User: The target is a hydrogenase expression/formation protein from Betaproteobacteria, possibly just one domain of it, and the binder is an 84-residue minibinder.

Target sequence: MSTQPAHSPAHQALHPLVQRLVLLTGAAVLDGADCEAWAARPGAAMLVFTEEPERFKETLDLAVIVPELHAARRGAFRVGLLPPAAARELARRYGFARWPAFVMLRDGQYLGAVDGIRDWDDYVAELDRLLAATPTRAPGIGVPVRAAGPSACA

Starting binder: GETKKEIIEEIIEEAAEELGGDVDDPEGLEIIREFVESFFDDIDFEEYFPEFDEEDRARFRKLVRILARKFRDRIRRRRRRRNQ

What is the site like?

Reply: It is largely helical. The target offers nonpolar surface at Pro16, Leu17, Val64, Ile65, Ile117 and Trp120, among the charges of Arg20, Lys57, Asp61, Glu68, Asp119 and Asp121. The binder meets it with helix 2, the following loop and helix 3. All structures and effects on binding here are computed, not measured.

User: Each round mutates the incumbent, the best binder so far. What does Ile43→Val/Tyr48→Ile/Lys62→Arg do to the starting design?

Reply: Predicted binding is stronger, making this the incumbent. In helix 3, Arg62 keeps lysine's contact with the target's Ile117 and adds salt bridges to Glu58 and Asp61. In the loop, Ile48 stays against the target's Leu17 but lacks tyrosine's hydrogen bond to Asp61, while Val43 withdraws from Leu17 and only grazes Arg20. The new bridges may outweigh the losses, though no mutation is tested alone.

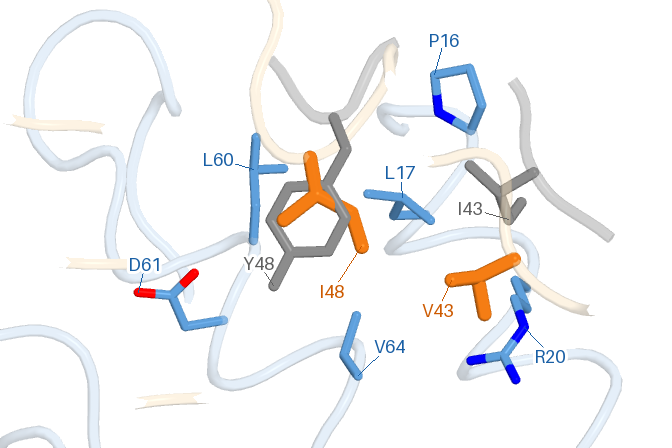
Tyr48→Ile and Ile43→Val near the target's Leu17, Arg20 and Asp61, with old side chains gray, new ones orange and target residues blue. The close-ups each come from a single predicted structure, whose polar contacts are dashed; some don't hold up in repeat predictions, and the text doesn't count them.

User: What about Ile66→Val, in helix 3?

Reply: It scores below the incumbent. Valine, one carbon shorter, still touches the target's Asp119 and Trp120 but no longer reaches Ile65, and the binder's Arg62 leaves the target's Ile117. Isoleucine probably fills this space more completely.

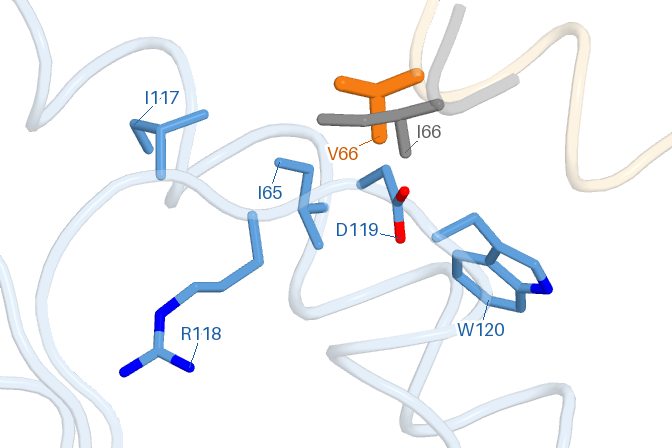
Ile66→Val beside the target's Ile65, Asp119 and Trp120.

User: And Phe39→Ser/Asp42→Lys/Glu47→Lys?

Reply: This is expected to be a much weaker binder, with no reliable pose. In the incumbent, Phe39 in helix 2 covers the target's Val64, Asp42 brushes Arg20, and Glu47 in the loop rests on Pro16. Serine removes nonpolar bulk and Lys42 brings positive charge near that arginine; either could hurt, as could losing Glu47.

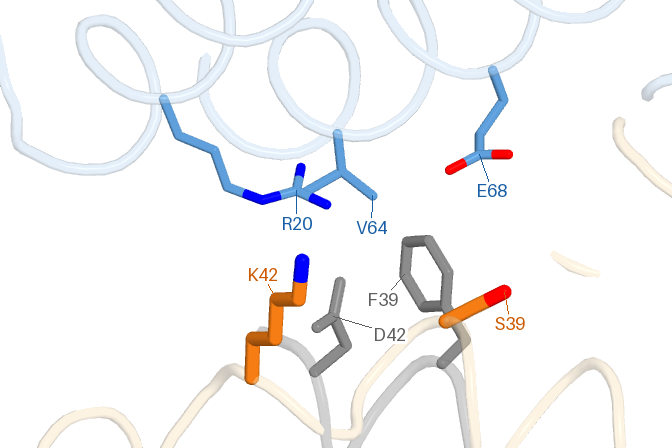
Phe39→Ser and Asp42→Lys laid onto the earlier pose, near the target's Arg20, Val64 and Glu68.

User: How does Asp42→Leu/Leu63→Glu/Lys70→Ile fare?

Reply: The modelled interaction gets far weaker, and the binder's placement is uncertain. Leu63 in helix 3 normally lies on the target's Val64 and Ile65, a nonpolar patch where a carboxylate would be costly to bury. Ile70 cannot make lysine's salt bridge to the target's Glu68, and Leu42 removes an acid near Arg20. Their shares of the loss are unknown.

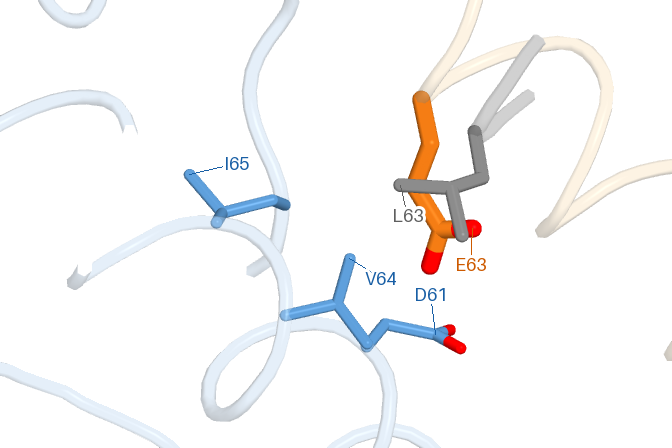
Leu63→Glu laid onto the earlier pose, by the target's Asp61, Val64 and Ile65.

User: Next is Glu47→Gly/Ile48→Gly/Lys70→His.

Reply: It is predicted to bind far worse, and no trustworthy pose emerges. The glycines remove the side chains that lay on the target's Pro16 and Leu17, and may loosen the loop. Histidine, shorter than lysine and mostly neutral, is probably a poor partner for the target's Glu68.

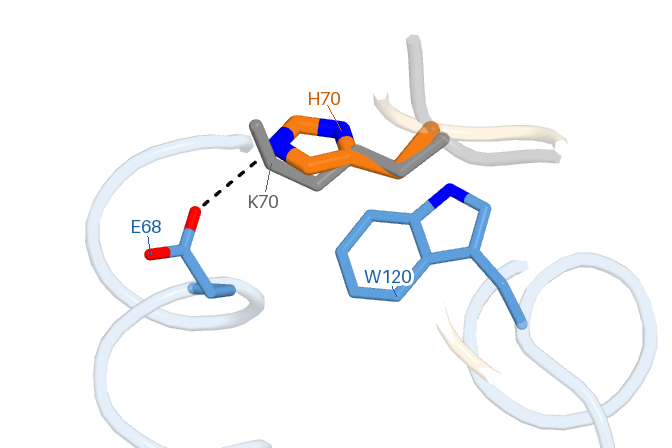
Lys70→His with the target's Glu68 and Trp120.

User: What does Glu47→Tyr do by itself?

Reply: Predicted binding is much weaker. Tyrosine sits on the target's Pro16, as glutamate did. Elsewhere, the binder's Glu55 gains a salt bridge to the target's Lys57, and the binder's Arg72 loses one to Asp121. These changes don't explain so large a drop.

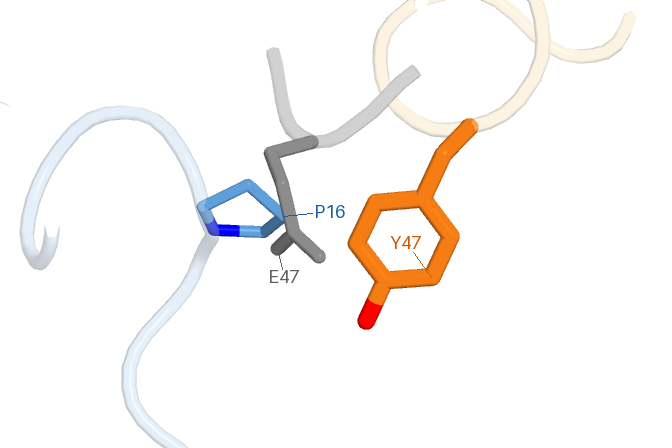
Glu47→Tyr at the target's Pro16, with the old binder laid onto the new pose.

User: And Phe39→Arg/Glu55→Ser/Lys70→Arg?

Reply: This scores above the incumbent and replaces it. Arg39 trades phenylalanine's contact with the target's Val64 for a salt bridge to Glu68. Arg70 keeps the bridge to Glu68 and the contact with Trp120, and also reaches the target's Ala72. Ser55, in helix 3, gives up touching the target's Lys57 but removes a negative charge near Glu58. Better charge matching is a plausible reason, without singling out any one mutation.

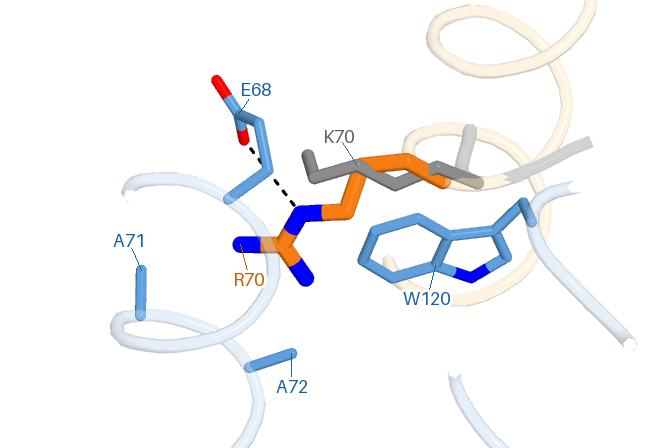
Lys70→Arg among the target's Glu68, Ala71, Ala72 and Trp120.

User: What happens with Ile48→Leu/Arg59→Met/Ile66→Leu?

Reply: The modelled interaction gets weaker. Leu48 adds the target's Pro16 to its Leu17 contact, and Leu66 exchanges Asp119 for Tyr123. Met59, in helix 3, lies against the target's Lys57 and Leu60 but cannot form arginine's salt bridge to Asp61. The binder's Leu63 also slips off the target's Ile65. The added nonpolar contacts apparently fail to cover the losses.

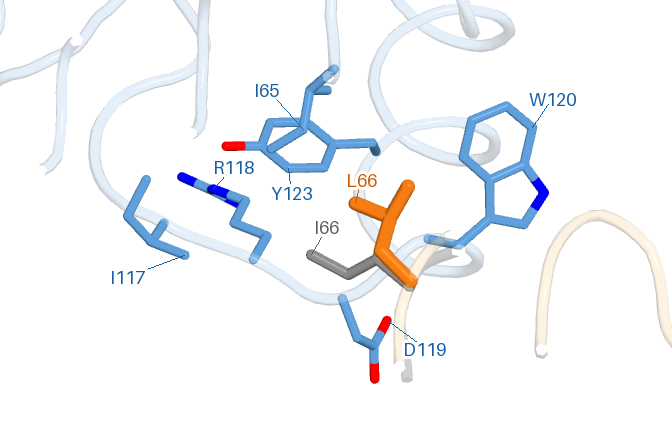
Ile66→Leu near the target's Ile65, Asp119, Trp120 and Tyr123.

User: How about Arg59→Lys/Arg62→Ile/Arg70→Ile?

Reply: It is expected to be a far weaker binder, and the pose moves. Neither Lys59 nor Ile62 holds a lasting contact, so their bridges to the target's Asp61 vanish. Ile70 touches the target's Glu68 and Trp120 but has no charge to pair. Together, the results suggest these acids need long, positive partners.

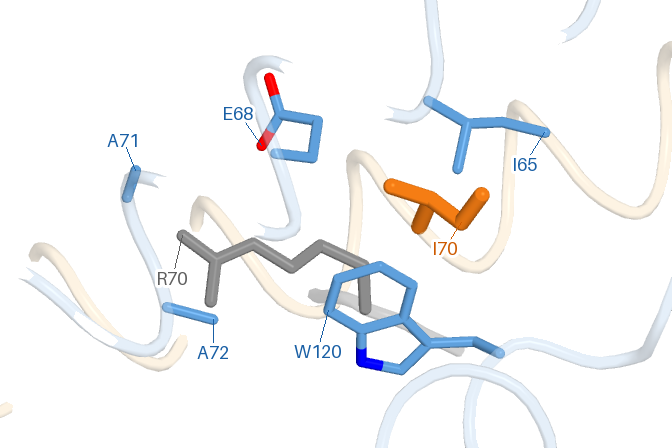
Arg70→Ile beside the target's Glu68, Ala72 and Trp120.

User: And Ile66→Trp/Leu67→Asn/Arg70→Ser?

Reply: Predicted binding is far weaker, with no dependable pose. Tryptophan may be too big for isoleucine's place between the target's Ile65 and Trp120. Asn67 replaces a helix 3 leucine that leaned on the target's Glu68, and Ser70 cannot form a salt bridge to that acid.

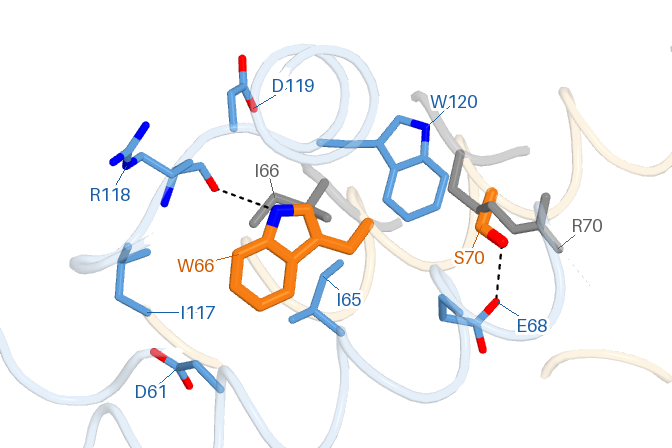
Ile66→Trp and Arg70→Ser near the target's Ile65, Glu68 and Trp120.

User: What of Glu47→Asp/Phe49→Tyr/Arg62→Gln?

Reply: It scores far below the incumbent, in a shifted pose. The shorter Asp47 loses glutamate's hydrogen bond to the target's His15. Neutral Gln62 gives up the salt bridge to the target's Asp61 and only skims Ile117. Tyr49, replacing a loop residue without steady contact, just grazes Asp61. Lost reach and lost charge may both contribute.

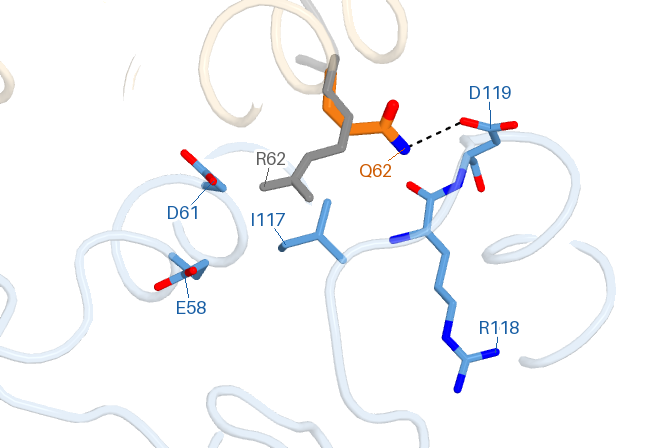
Arg62→Gln near the target's Asp61, Ile117, Arg118 and Asp119.

User: What does Arg39→Ile do?

Reply: It is predicted to bind better and becomes the incumbent. Isoleucine gives up the salt bridge to the target's Glu68 and settles on Val64. The binder's Phe35 now meets Val64 and Glu68, and its Val43 reaches Pro16. Nonpolar packing seems worth more here than the bridge, so Arg39 may not have been what helped earlier.

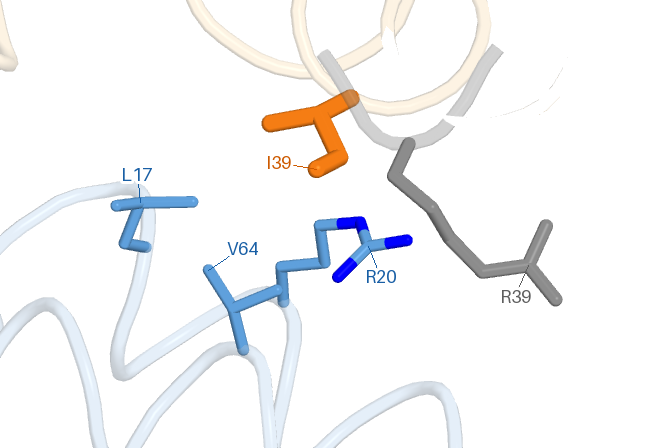
Arg39→Ile by the target's Leu17, Arg20 and Val64, with the old binder laid onto the new pose.

User: And Ile11→Tyr/Gly20→Arg/Ile39→Arg?

Reply: This is expected to be a weaker binder. Binder positions 11, in helix 1, and 20, in a loop, make no steady target contact before or after. Arg39 regains the target's Glu68 but leaves Val64 and sits near the like charge of the target's Arg20. The binder's Phe35 loses its contacts too. That fits the previous round, though the other mutations may contribute.

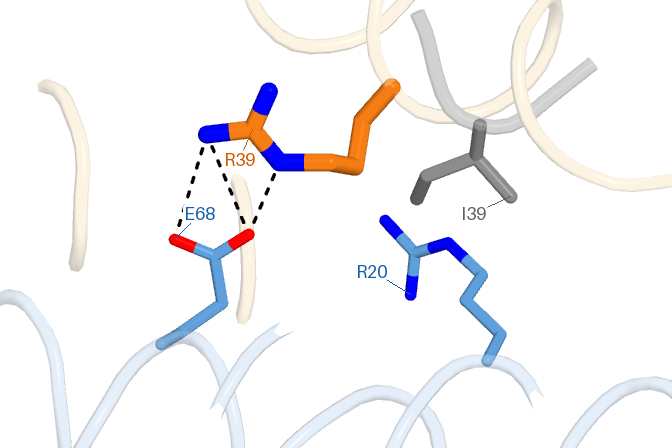
Ile39→Arg with the target's Arg20 and Glu68, the old binder laid onto the new pose.

User: How does Ser38→Glu, in helix 2, fare?

Reply: Predicted binding is about the same, so the incumbent stays. Like serine, glutamate only brushes the target's Arg20: a nearby opposite charge does not guarantee a salt bridge. The binder's Arg69 loses its bridge to the target's Asp121, with little apparent effect.

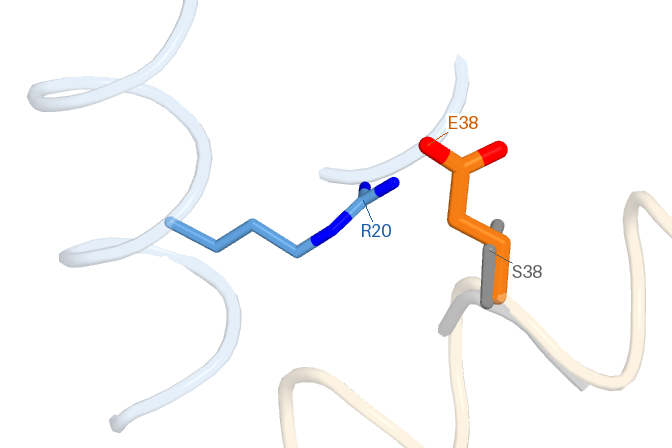
Ser38→Glu near the target's Arg20.

User: What about Ile31→Val/Asp73→Glu/Arg78→Tyr?

Reply: The modelled interaction gets much weaker. Position 31 in helix 2 and positions 73 and 78 in helix 3 have no lasting target contact in either design. The binder's Phe35 leaves the target's Val64 while its Leu67 arrives there. The contacts don't account for the drop; an effect on the binder's own fold is possible.

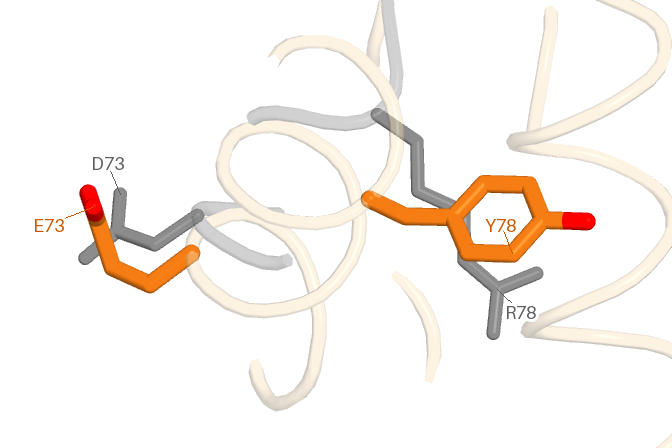
Asp73→Glu and Arg78→Tyr, with no target residue close enough to be drawn.

User: And Glu47→Gly alone?

Reply: It is predicted to bind much worse. Glutamate rests on the target's Pro16 and makes a backbone hydrogen bond with His15; glycine keeps neither contact. Since tyrosine also fared poorly while touching Pro16, the position seems to need something more specific than bulk.

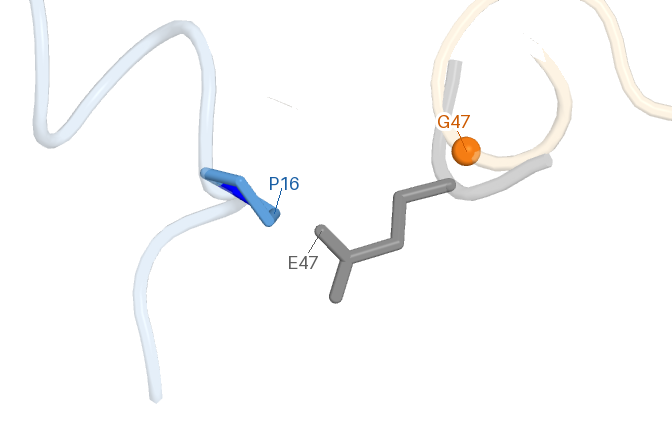
Glu47→Gly beside the target's Pro16.

User: What does Phe35→Met/Ile39→Arg/Glu46→Leu give?

Reply: It scores well below the incumbent. Met35 loses the ring's contacts with the target's Val64 and Glu68, and Arg39 again swaps Val64 for a bridge to Glu68. The binder's Asp42 also loses its salt bridge to the target's Arg20. Loop position 46 holds no steady contact either way. Helix 2 letting go of Val64 is a likely contributor.

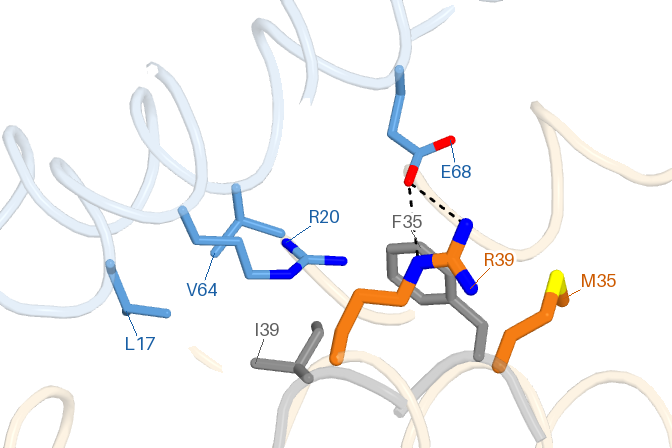
Ile39→Arg and Phe35→Met near the target's Leu17, Arg20, Val64 and Glu68.

User: Which design is best overall?

Reply: The one from the Arg39→Ile round. Relative to the start it carries Phe39→Ile/Ile43→Val/Tyr48→Ile/Glu55→Ser/Lys62→Arg/Lys70→Arg, and its predicted binding is far stronger, with a confidently modelled interface.

Final binder: GETKKEIIEEIIEEAAEELGGDVDDPEGLEIIREFVESIFDDVDFEEIFPEFDESDRARFRRLVRILARRFRDRIRRRRRRRNQ

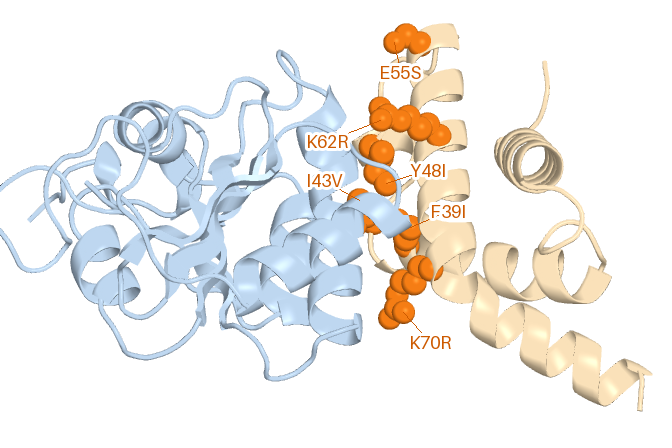
The whole final complex, target pale blue and binder pale orange, with side chains that differ from the start as orange spheres.

User: So what does this target want from a binder?

Reply: The predictions favor a nonpolar center ringed by matched charges. The binder's Phe35, Ile39 and Leu63 cover the target's Val64, with Leu63 also on Ile65, while Ile66 and Leu67 meet Trp120. In the loop, Val43 and Ile48 lie on the target's Leu17, and Glu47 sits at His15 and Pro16.

Around these, the binder's Arg59 pairs with the target's Asp61, Arg65 with Asp119, Arg70 with Glu68, and Arg69 and Arg72 with Asp121, while Arg62 lies on Ile117. The binder's Asp42 and Asp56 answer the target's Arg20 and Lys57.

Single mutations give the clearest guidance: the predictions favor isoleucine over arginine at 39, isoleucine over valine at 66, and glutamate over tyrosine or glycine at 47. Combined mutations suggest avoiding an acid at 63, uncharged residues at 59, 62 and 70, and the assumption that positions outside the interface are free to change.